Interviewer: An arginine on a strand, among loops and helices rich in basic residues, marks this site on the phosphohistidine phosphatase SixA homolog from Coxiellaceae.

The target sequence is: MSMKLYCVRHGHAEQFTDQRERPLSAEGIEEINKEAAYLKRRGVHVVHIKHSKKLRARQSAAILASAVADEHALEECPLLGEDHSIAPLIDLIQEWHDDTMLVGHMPFMSRLVSALVLGDDSHDMVRFPPGTIVCLEQFENRWILNWVLRPDLVPDQGD

The starting design, a 76-residue minibinder, is: GKTFREVVDEIFDEMIKEIEEAGRKRAVKILKKEYKKAKKAKDKEKIIKIVSYALENFVSADLADKQLPILYEAIK

This is the structural model for those sequences.
């Protein structure tokens, strides 16, 4: 069975806040909920959901976890978005066997996808607005881009 | 205190340094060009859009979170 890796940019966050950390905006919450419900309906399931330390990433991951993961799947990953270095996370990914979702930030997520798929992170291959979910599938020690989902692509429920 | 222009110039310089260190030379060239154009036009709204867009899309989450509050305080 090929492993799937879901690379997620957190949803729209409040741009103006008096809080210590910027939370998801109401729009961001709505968009991530819509995607979470769709992924659940399509039978997407992951064993692990890893997110950056940032509140907006944790909130996005928690919404997704409620739909596509079992209890205790959610964990913080310090390698997501601390700096521009993607190599440590790529090395760790080589040891993974279970379907995993990563919730992080630009430009890190775009560079990660390019590095896994193309072997080169010098150019972006995916538009990555807030709430973008990229599914990668491992095939013969390579990663293949399976699909890209964004909130605006989600069909109405029941269609 | 510092003027709006002094604040955004400092933010911009710090952003550019990080983006350049990450090897994103084309992004640096484009951002510098658009920033200079917006400053010459004295277009405050465009300056804010360029800086906030770059903070959200081209720099680390830590730098973005450091600089966005500073930008918003200067706008008040």
């Amino acid at each position: 069975m090929s492993m799937k890796l879901y690379c997620v940019r957190h949803g729209h966050a409040e741009q103006f806040t008096d809080q210590r950390e910027r939370p998801l905006s109401a729009e961001g919450i709505e968009e991530i909920n819509k995607e979470a419900a769709y992924l659940k309906r399509r039978g997407v399931h992951v064993v692990h959901i890893k997110h950056s330390k940032k509140l907006r990433a944790r909130q996005s991951a928690a919404i997704l976890a409620s739909a596509v993961a079992d209890e205790h799947a959610l964990e913080e990953c310090p390698l997501l978005g601390e700096d521009h270095s993607i190599a440590p996370l790529i090395d760790l990914i080589q040891e993974w066997h279970d379907d995993t979702m990563l919730v992080g930030h630009m430009p890190f997520m775009s560079r990660l996808v390019s590095a896994l798929v193309l072997g080169d992170d010098s150019h972006d291959m995916v538009r990555f607005p807030p709430g973008t979910i990229v599914c990668l599938e491992q095939f013969e020690n390579r990663w293949i881009l399976n699909w890209v989902l964004r909130p605006d692509l989600v069909p109405d429920q029941g269609d | 205190g510092k003027t709006f222009r002094e604040v955004v110039d400092e933010i911009f310089d710090e952003m550019i340094k990080e983006i350049e260190e990450a090897g994103r030379k084309r992004a640096v060239k484009i951002l510098k060009k658009e920033y200079k154009k917006a400053k010459k036009a004295k277009d405050k709204e465009k300056i804010i859009k360029i800086v906030s867009y770059a903070l959200e899309n081209f720099v680390s989450a830590d730098l973005a979170d450091k600089q966005l509050p500073i930008l918003y305080e200067a706008i008040k």

How do they meet?

Designer: The structures are computed rather than measured, so every effect on binding is a prediction. That arginine, target R9, hydrogen-bonds with binder N57 and has a backbone hydrogen bond with binder E56. Salt bridges join binder E56 to target R22, binder D62 to target K53 and K54, and binder D65 to target R22, K54 and R56. Each trial builds on the best design so far, the baseline.

Interviewer: Does R26L+F58I leave the target bound more firmly than the baseline does?

Designer: No, less firmly, by prediction. Binder position 26 has no steady contact as arginine or leucine. Binder F58 grazes target H84 and P107, while I58 grazes only P107. So small a difference doesn't clearly explain the loss.

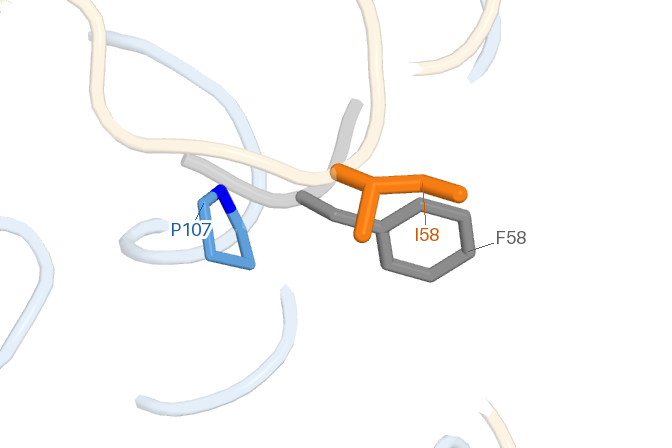
F58I beside target P107, with the old side chain gray, the new one orange and target residues blue. Throughout, dashed lines are the polar contacts of just the one model drawn; a bond that most other predictions lack is treated as absent in the text.

Interviewer: How does A61Y+D62K alter the interaction?

Designer: The predicted interaction is greatly diminished, with no reliable pose. Binder A61 rests against target K54 and H105, where tyrosine may be too large. Lysine at 62 would face target K53 and K54 with their own charge.

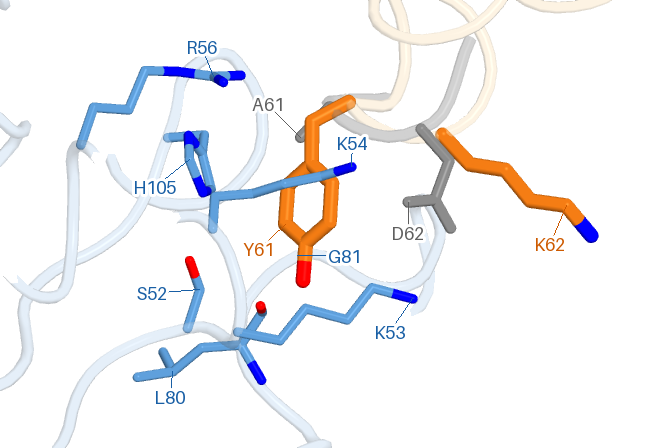
A61Y+D62K laid onto the baseline pose, near target K53, K54 and H105.

Interviewer: Suppose someone swaps in F58E+L68F+Y72K. Is that an upgrade?

Designer: No, a large predicted downgrade. The mutations replace binder Y72, which hydrogen-bonds to target Q15 and lies against Q15 and F16, and alter light contacts at 58 and 68. The variant's placement is uncertain, and no single mutation can be blamed.

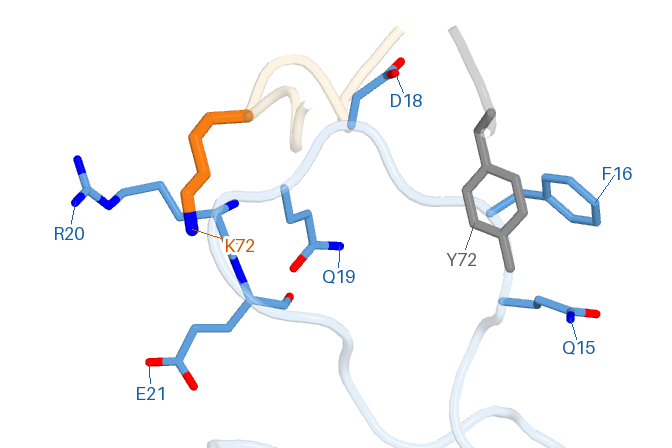
Y72K laid onto the baseline pose, near target Q15, F16 and D18.

Interviewer: Does E18P+D65K help, hurt or do neither?

Designer: It hurts badly in the model, leaving no dependable pose. Lysine probably repels target R22, K54 and R56, the partners of binder D65. Proline removes the side chain that hydrogen-bonds to target H84 and may disturb the binder's first helix.

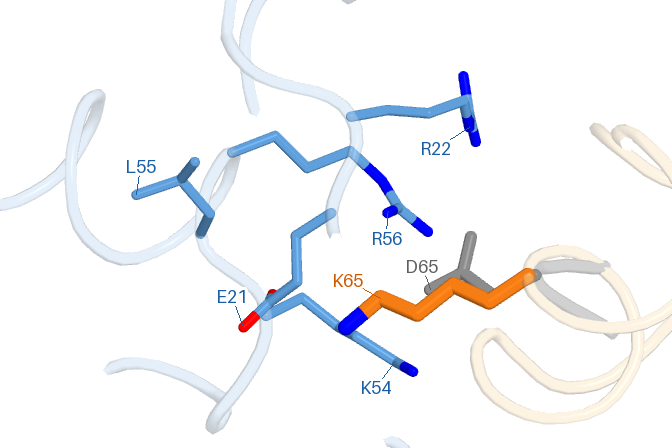
D65K laid onto the baseline pose, near target R22, K54 and R56.

Interviewer: Does R24E+E56I+F58I make a better or a worse binder?

Designer: A far worse one, as computed, with no settled placement. In the baseline, binder R24 pairs with target D124, and binder E56 with target R22. Neither replacement can keep its salt bridge, which plausibly contributes.

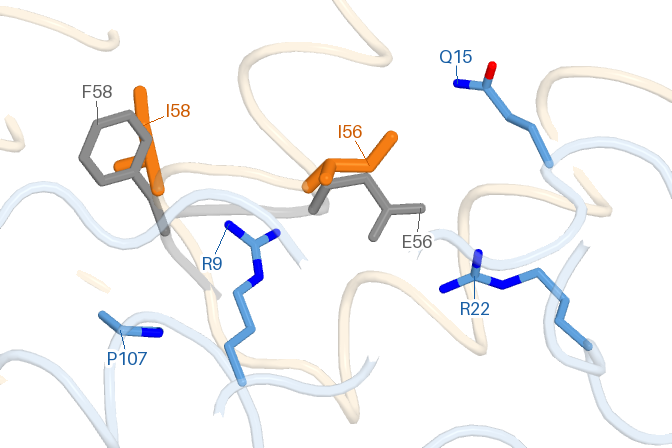
E56I+F58I laid onto the baseline pose, near target R9, R22 and P107.

Interviewer: How would you rate E56P+F58L for binding?

Designer: Harmful, the prediction says, and the pose is uncertain. Proline lacks the charge that pairs binder E56 with target R22, and may distort the backbone near target R9. Leucine replaces a ring that only brushes the target.

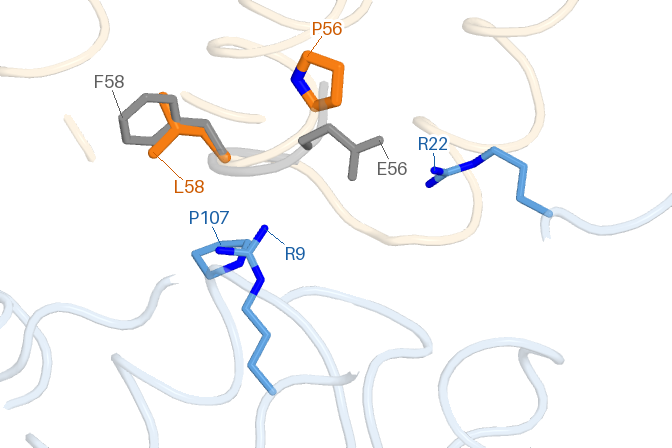
E56P+F58L laid onto the baseline pose, near target R9, R22 and P107.

Interviewer: Is the target held more firmly with N57D+A61Q?

Designer: No, much less firmly in the model. Aspartate might seem a natural partner for target R9, which binder N57 hydrogen-bonds to, but glutamine at 61 may crowd target K54 and H105. No trustworthy pose emerges, and the effects can't be separated.

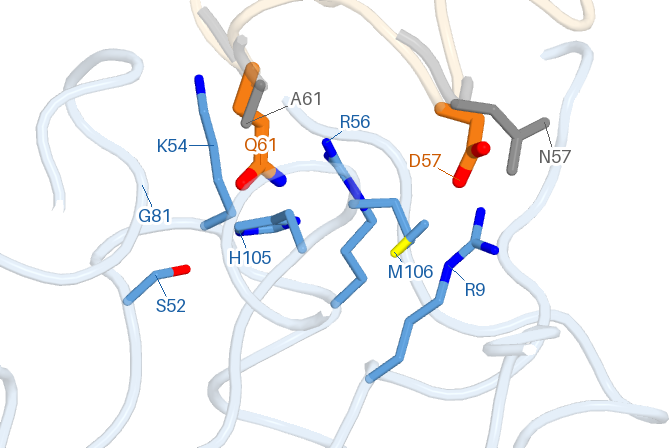
N57D+A61Q laid onto the baseline pose, near target R9, K54 and H105.

Interviewer: What does I50V+Y72F do to the interaction?

Designer: The predicted interaction is enhanced, and both mutations enter the baseline. Binder position 50 has no steady contact before or after. Lacking the hydroxyl, F72 still rests on target Q15 but loses the hydrogen bond and the packing against target F16. These contacts don't explain the gain.

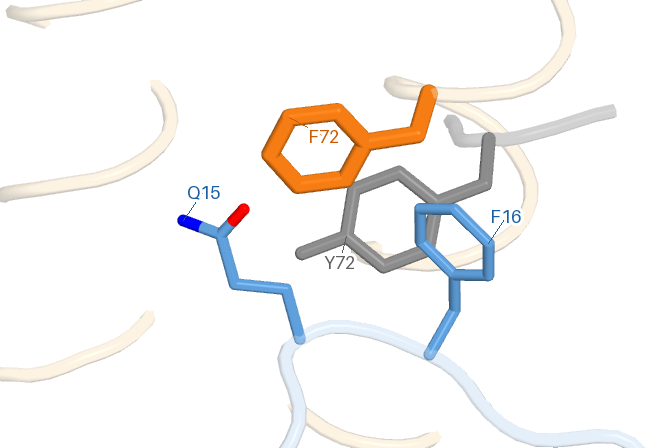
Y72F beside target Q15 and F16.

Interviewer: Would E56Y+N57D+F58E be an upgrade?

Designer: No, a steep computed downgrade, without a reliable pose. Tyrosine gives up the salt bridge from binder E56 to target R22, and the new acids at 57 and 58 don't rescue the design. That suggests the placement of negative charge matters.

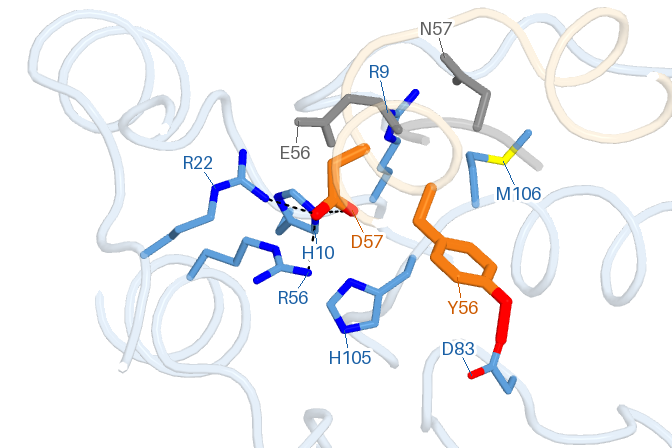
E56Y+N57D with target R9, R22, R56 and H105.

Interviewer: And N57L+D65W: helps, hurts or neutral?

Designer: It is predicted to hurt greatly, and the binder finds no clear position. Leucine can't make the side-chain hydrogen bonds that binder N57 offers target R9. Tryptophan puts uncharged bulk where binder D65 meets the target's basic cluster.

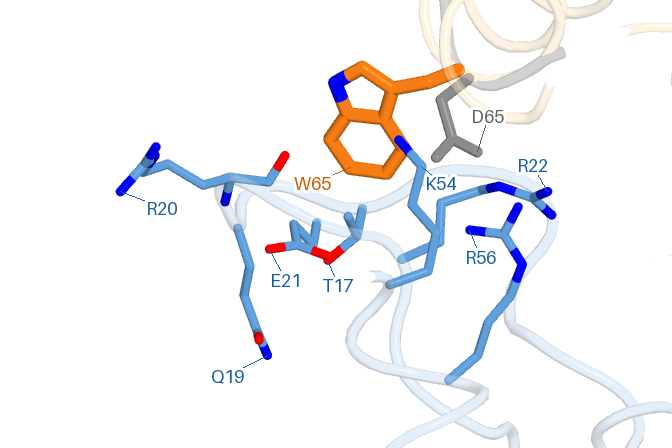
D65W laid onto the baseline pose, near target R22, K54 and R56.

Interviewer: Is the binder better or worse with R24L+D62H?

Designer: Far worse by prediction, with an unresolved pose. In this baseline, binder R24 lies against target R111, so leucine might relieve repulsion. But histidine is a poor substitute for binder D62 beside target K53 and K54, probably outweighing any relief.

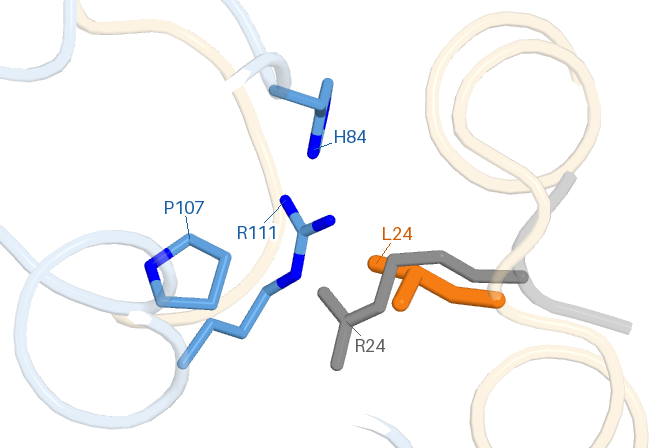
R24L laid onto the baseline pose, near target H84, P107 and R111.

Interviewer: How do you rate A22S+E56K+D62S?

Designer: Very harmful, going by the model, which gives no dependable placement. Binder position 56 turns positive beside target R22, and 62 loses its charge beside target K53 and K54. Serine also adds polarity where binder A22 touches target H84.

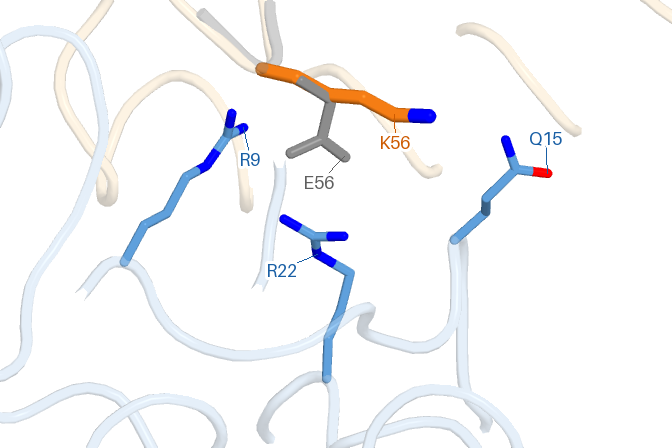
E56K laid onto the baseline pose, near target R9, Q15 and R22.

Interviewer: Does F58Y+V59N+A61T give a firmer hold?

Designer: No, a much weaker predicted hold. Binder T61 still sits against target K54 and H105, and positions 58 and 59 still touch only lightly. Elsewhere, binder E18 loses its hydrogen bond and packing with target H84, and binder D62 its salt bridge to target K53. The cost may lie in those indirect losses.

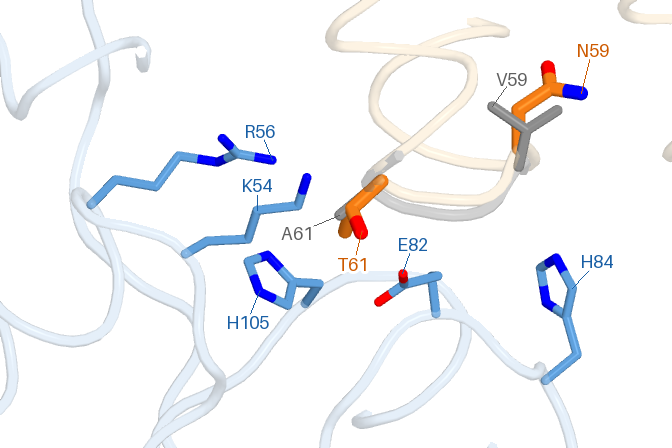
V59N+A61T with target K54, H84 and H105.

Interviewer: How does E18S+E56W+N57L change the interaction?

Designer: The modelled interaction is sharply diminished. The binder adopts a different pose, in which none of the new residues makes steady contact. Their predecessors engage target H84, R22 and R9, so those polar contacts may help set the orientation.

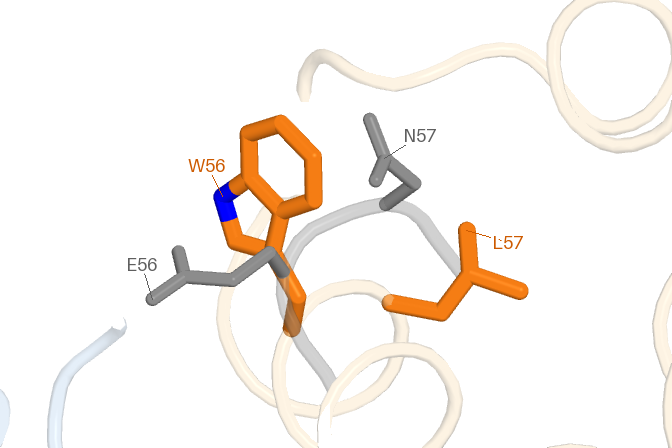
E56W+N57L, with the old binder laid onto the new pose and no target residue close enough to draw.

Interviewer: Suppose E18S+D65Y goes in. An upgrade?

Designer: No, a large predicted downgrade, with no convincing pose. Serine may be too short to reach target H84 as binder E18 does. Tyrosine can hydrogen-bond, but it lacks the charge behind the salt bridges of binder D65.

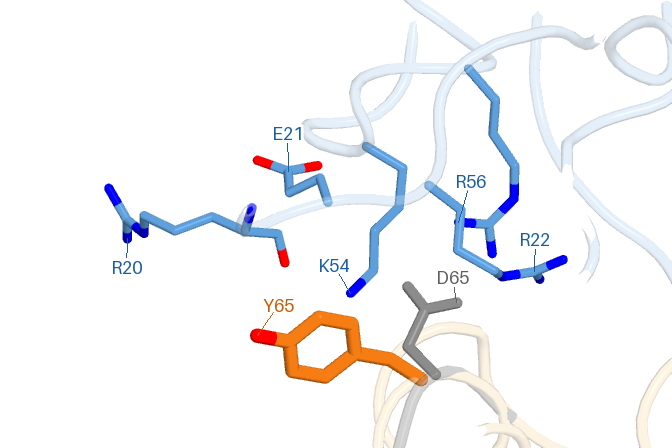
D65Y laid onto the baseline pose, near target R22, K54 and R56.

Interviewer: Does E56F+S60Y+F72Y help, hurt or neither?

Designer: It hurts considerably, as computed. Where binder S60 hardly reaches the target, Y60 lies against target H84, P107 and F108 and hydrogen-bonds to R111. Binder Y72 regains its original contacts. Binder F56 keeps the backbone bond to target R9 and touches Q15, but loses the R22 salt bridge. That loss may be the cause; added contacts alone don't ensure a gain.

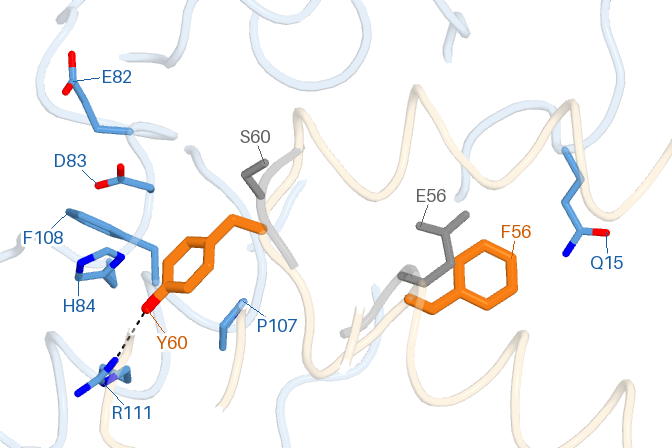
E56F+S60Y with target Q15, H84, P107, F108 and R111.

Interviewer: Does D65L+F72R yield a better or a worse binder?

Designer: A far worse one is predicted, and its position is uncertain. Leucine would leave target R22, K54 and R56 without the charge of binder D65. Arginine replaces the ring resting on target Q15.

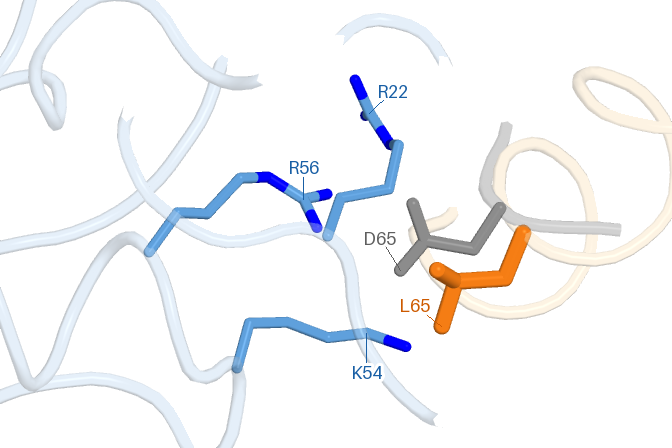
D65L laid onto the baseline pose, near target R22, K54 and R56.

Interviewer: What is your rating of E56D+A61S+P69Q?

Designer: Beneficial, by prediction, and all three join the baseline. Binder D56 keeps the backbone bond to target R9 and the salt bridge to R22, while binder S61 still fits against target K54 and H105. Binder Q69 brushes target T17, where proline makes no steady contact.

Elsewhere, binder S52 gains a hydrogen bond to target Q15 as binder F72 leaves it, and binder L68 and L71 settle against target R22 and F16 respectively. Removing proline may let the fourth helix sit better, though no trial isolates that.

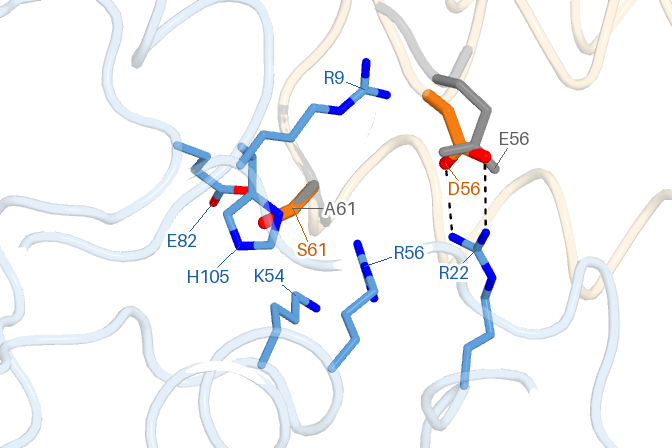
E56D+A61S with target R9, R22, K54 and H105.

Interviewer: Does L71I+I75V+K76R bind the target more firmly?

Designer: No, about as firmly in the model, so the baseline stays. Binder I71 still touches target F16, and binder R76 keeps the salt bridge that lysine makes with target D18. The shorter V75 loses contact with target F16, without an evident net cost.

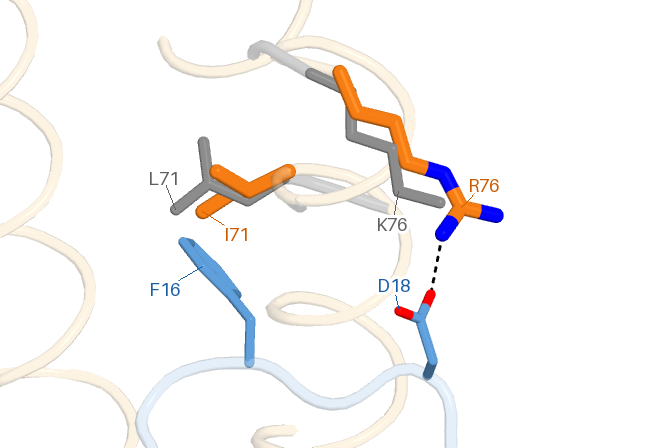
L71I+K76R beside target F16 and D18.

Interviewer: Which design is best overall?

Designer: The one carrying I50V+E56D+A61S+P69Q+Y72F. It is predicted to bind far better than the start, with a confidently modelled interface.

Its sequence is: GKTFREVVDEIFDEMIKEIEEAGRKRAVKILKKEYKKAKKAKDKEKIIKVVSYALDNFVSSDLADKQLQILFEAIK

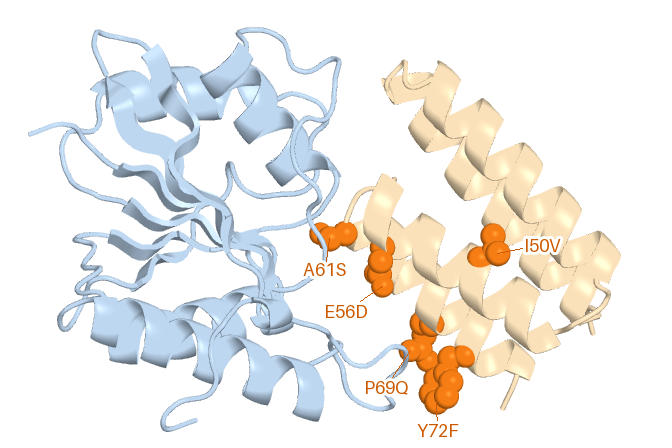
The whole final complex, target pale blue and binder pale orange, with side chains that differ from the start as orange spheres.

Interviewer: What does this target want from a binder?

Designer: The predictions favor well-placed acids facing its basic residues: binder D56 against target R22, binder D62 against target K53 and K54, and binder D65 against target R22, K54 and R56. Either aspartate or glutamate makes the bridge at 56. They also favor keeping binder N57 as a hydrogen-bond partner for target R9, and a small residue at 61, alanine or serine, against target K54 and H105.

Around that center, binder L71, F72 and I75 give target F16 a hydrophobic surface, and binder L68 rests on target R22. Binder S52 hydrogen-bonds to target Q15, binder K76 pairs with target D18, and binder E18 lies against target H84. The binder's tail appears to tolerate conservative swaps.

The predictions disfavor removing or reversing the charge at binder 56, 62 or 65, putting anything larger than serine at 61, and adding proline to the contacting helices. Because every trial combines mutations, these preferences are inferences from recurring patterns.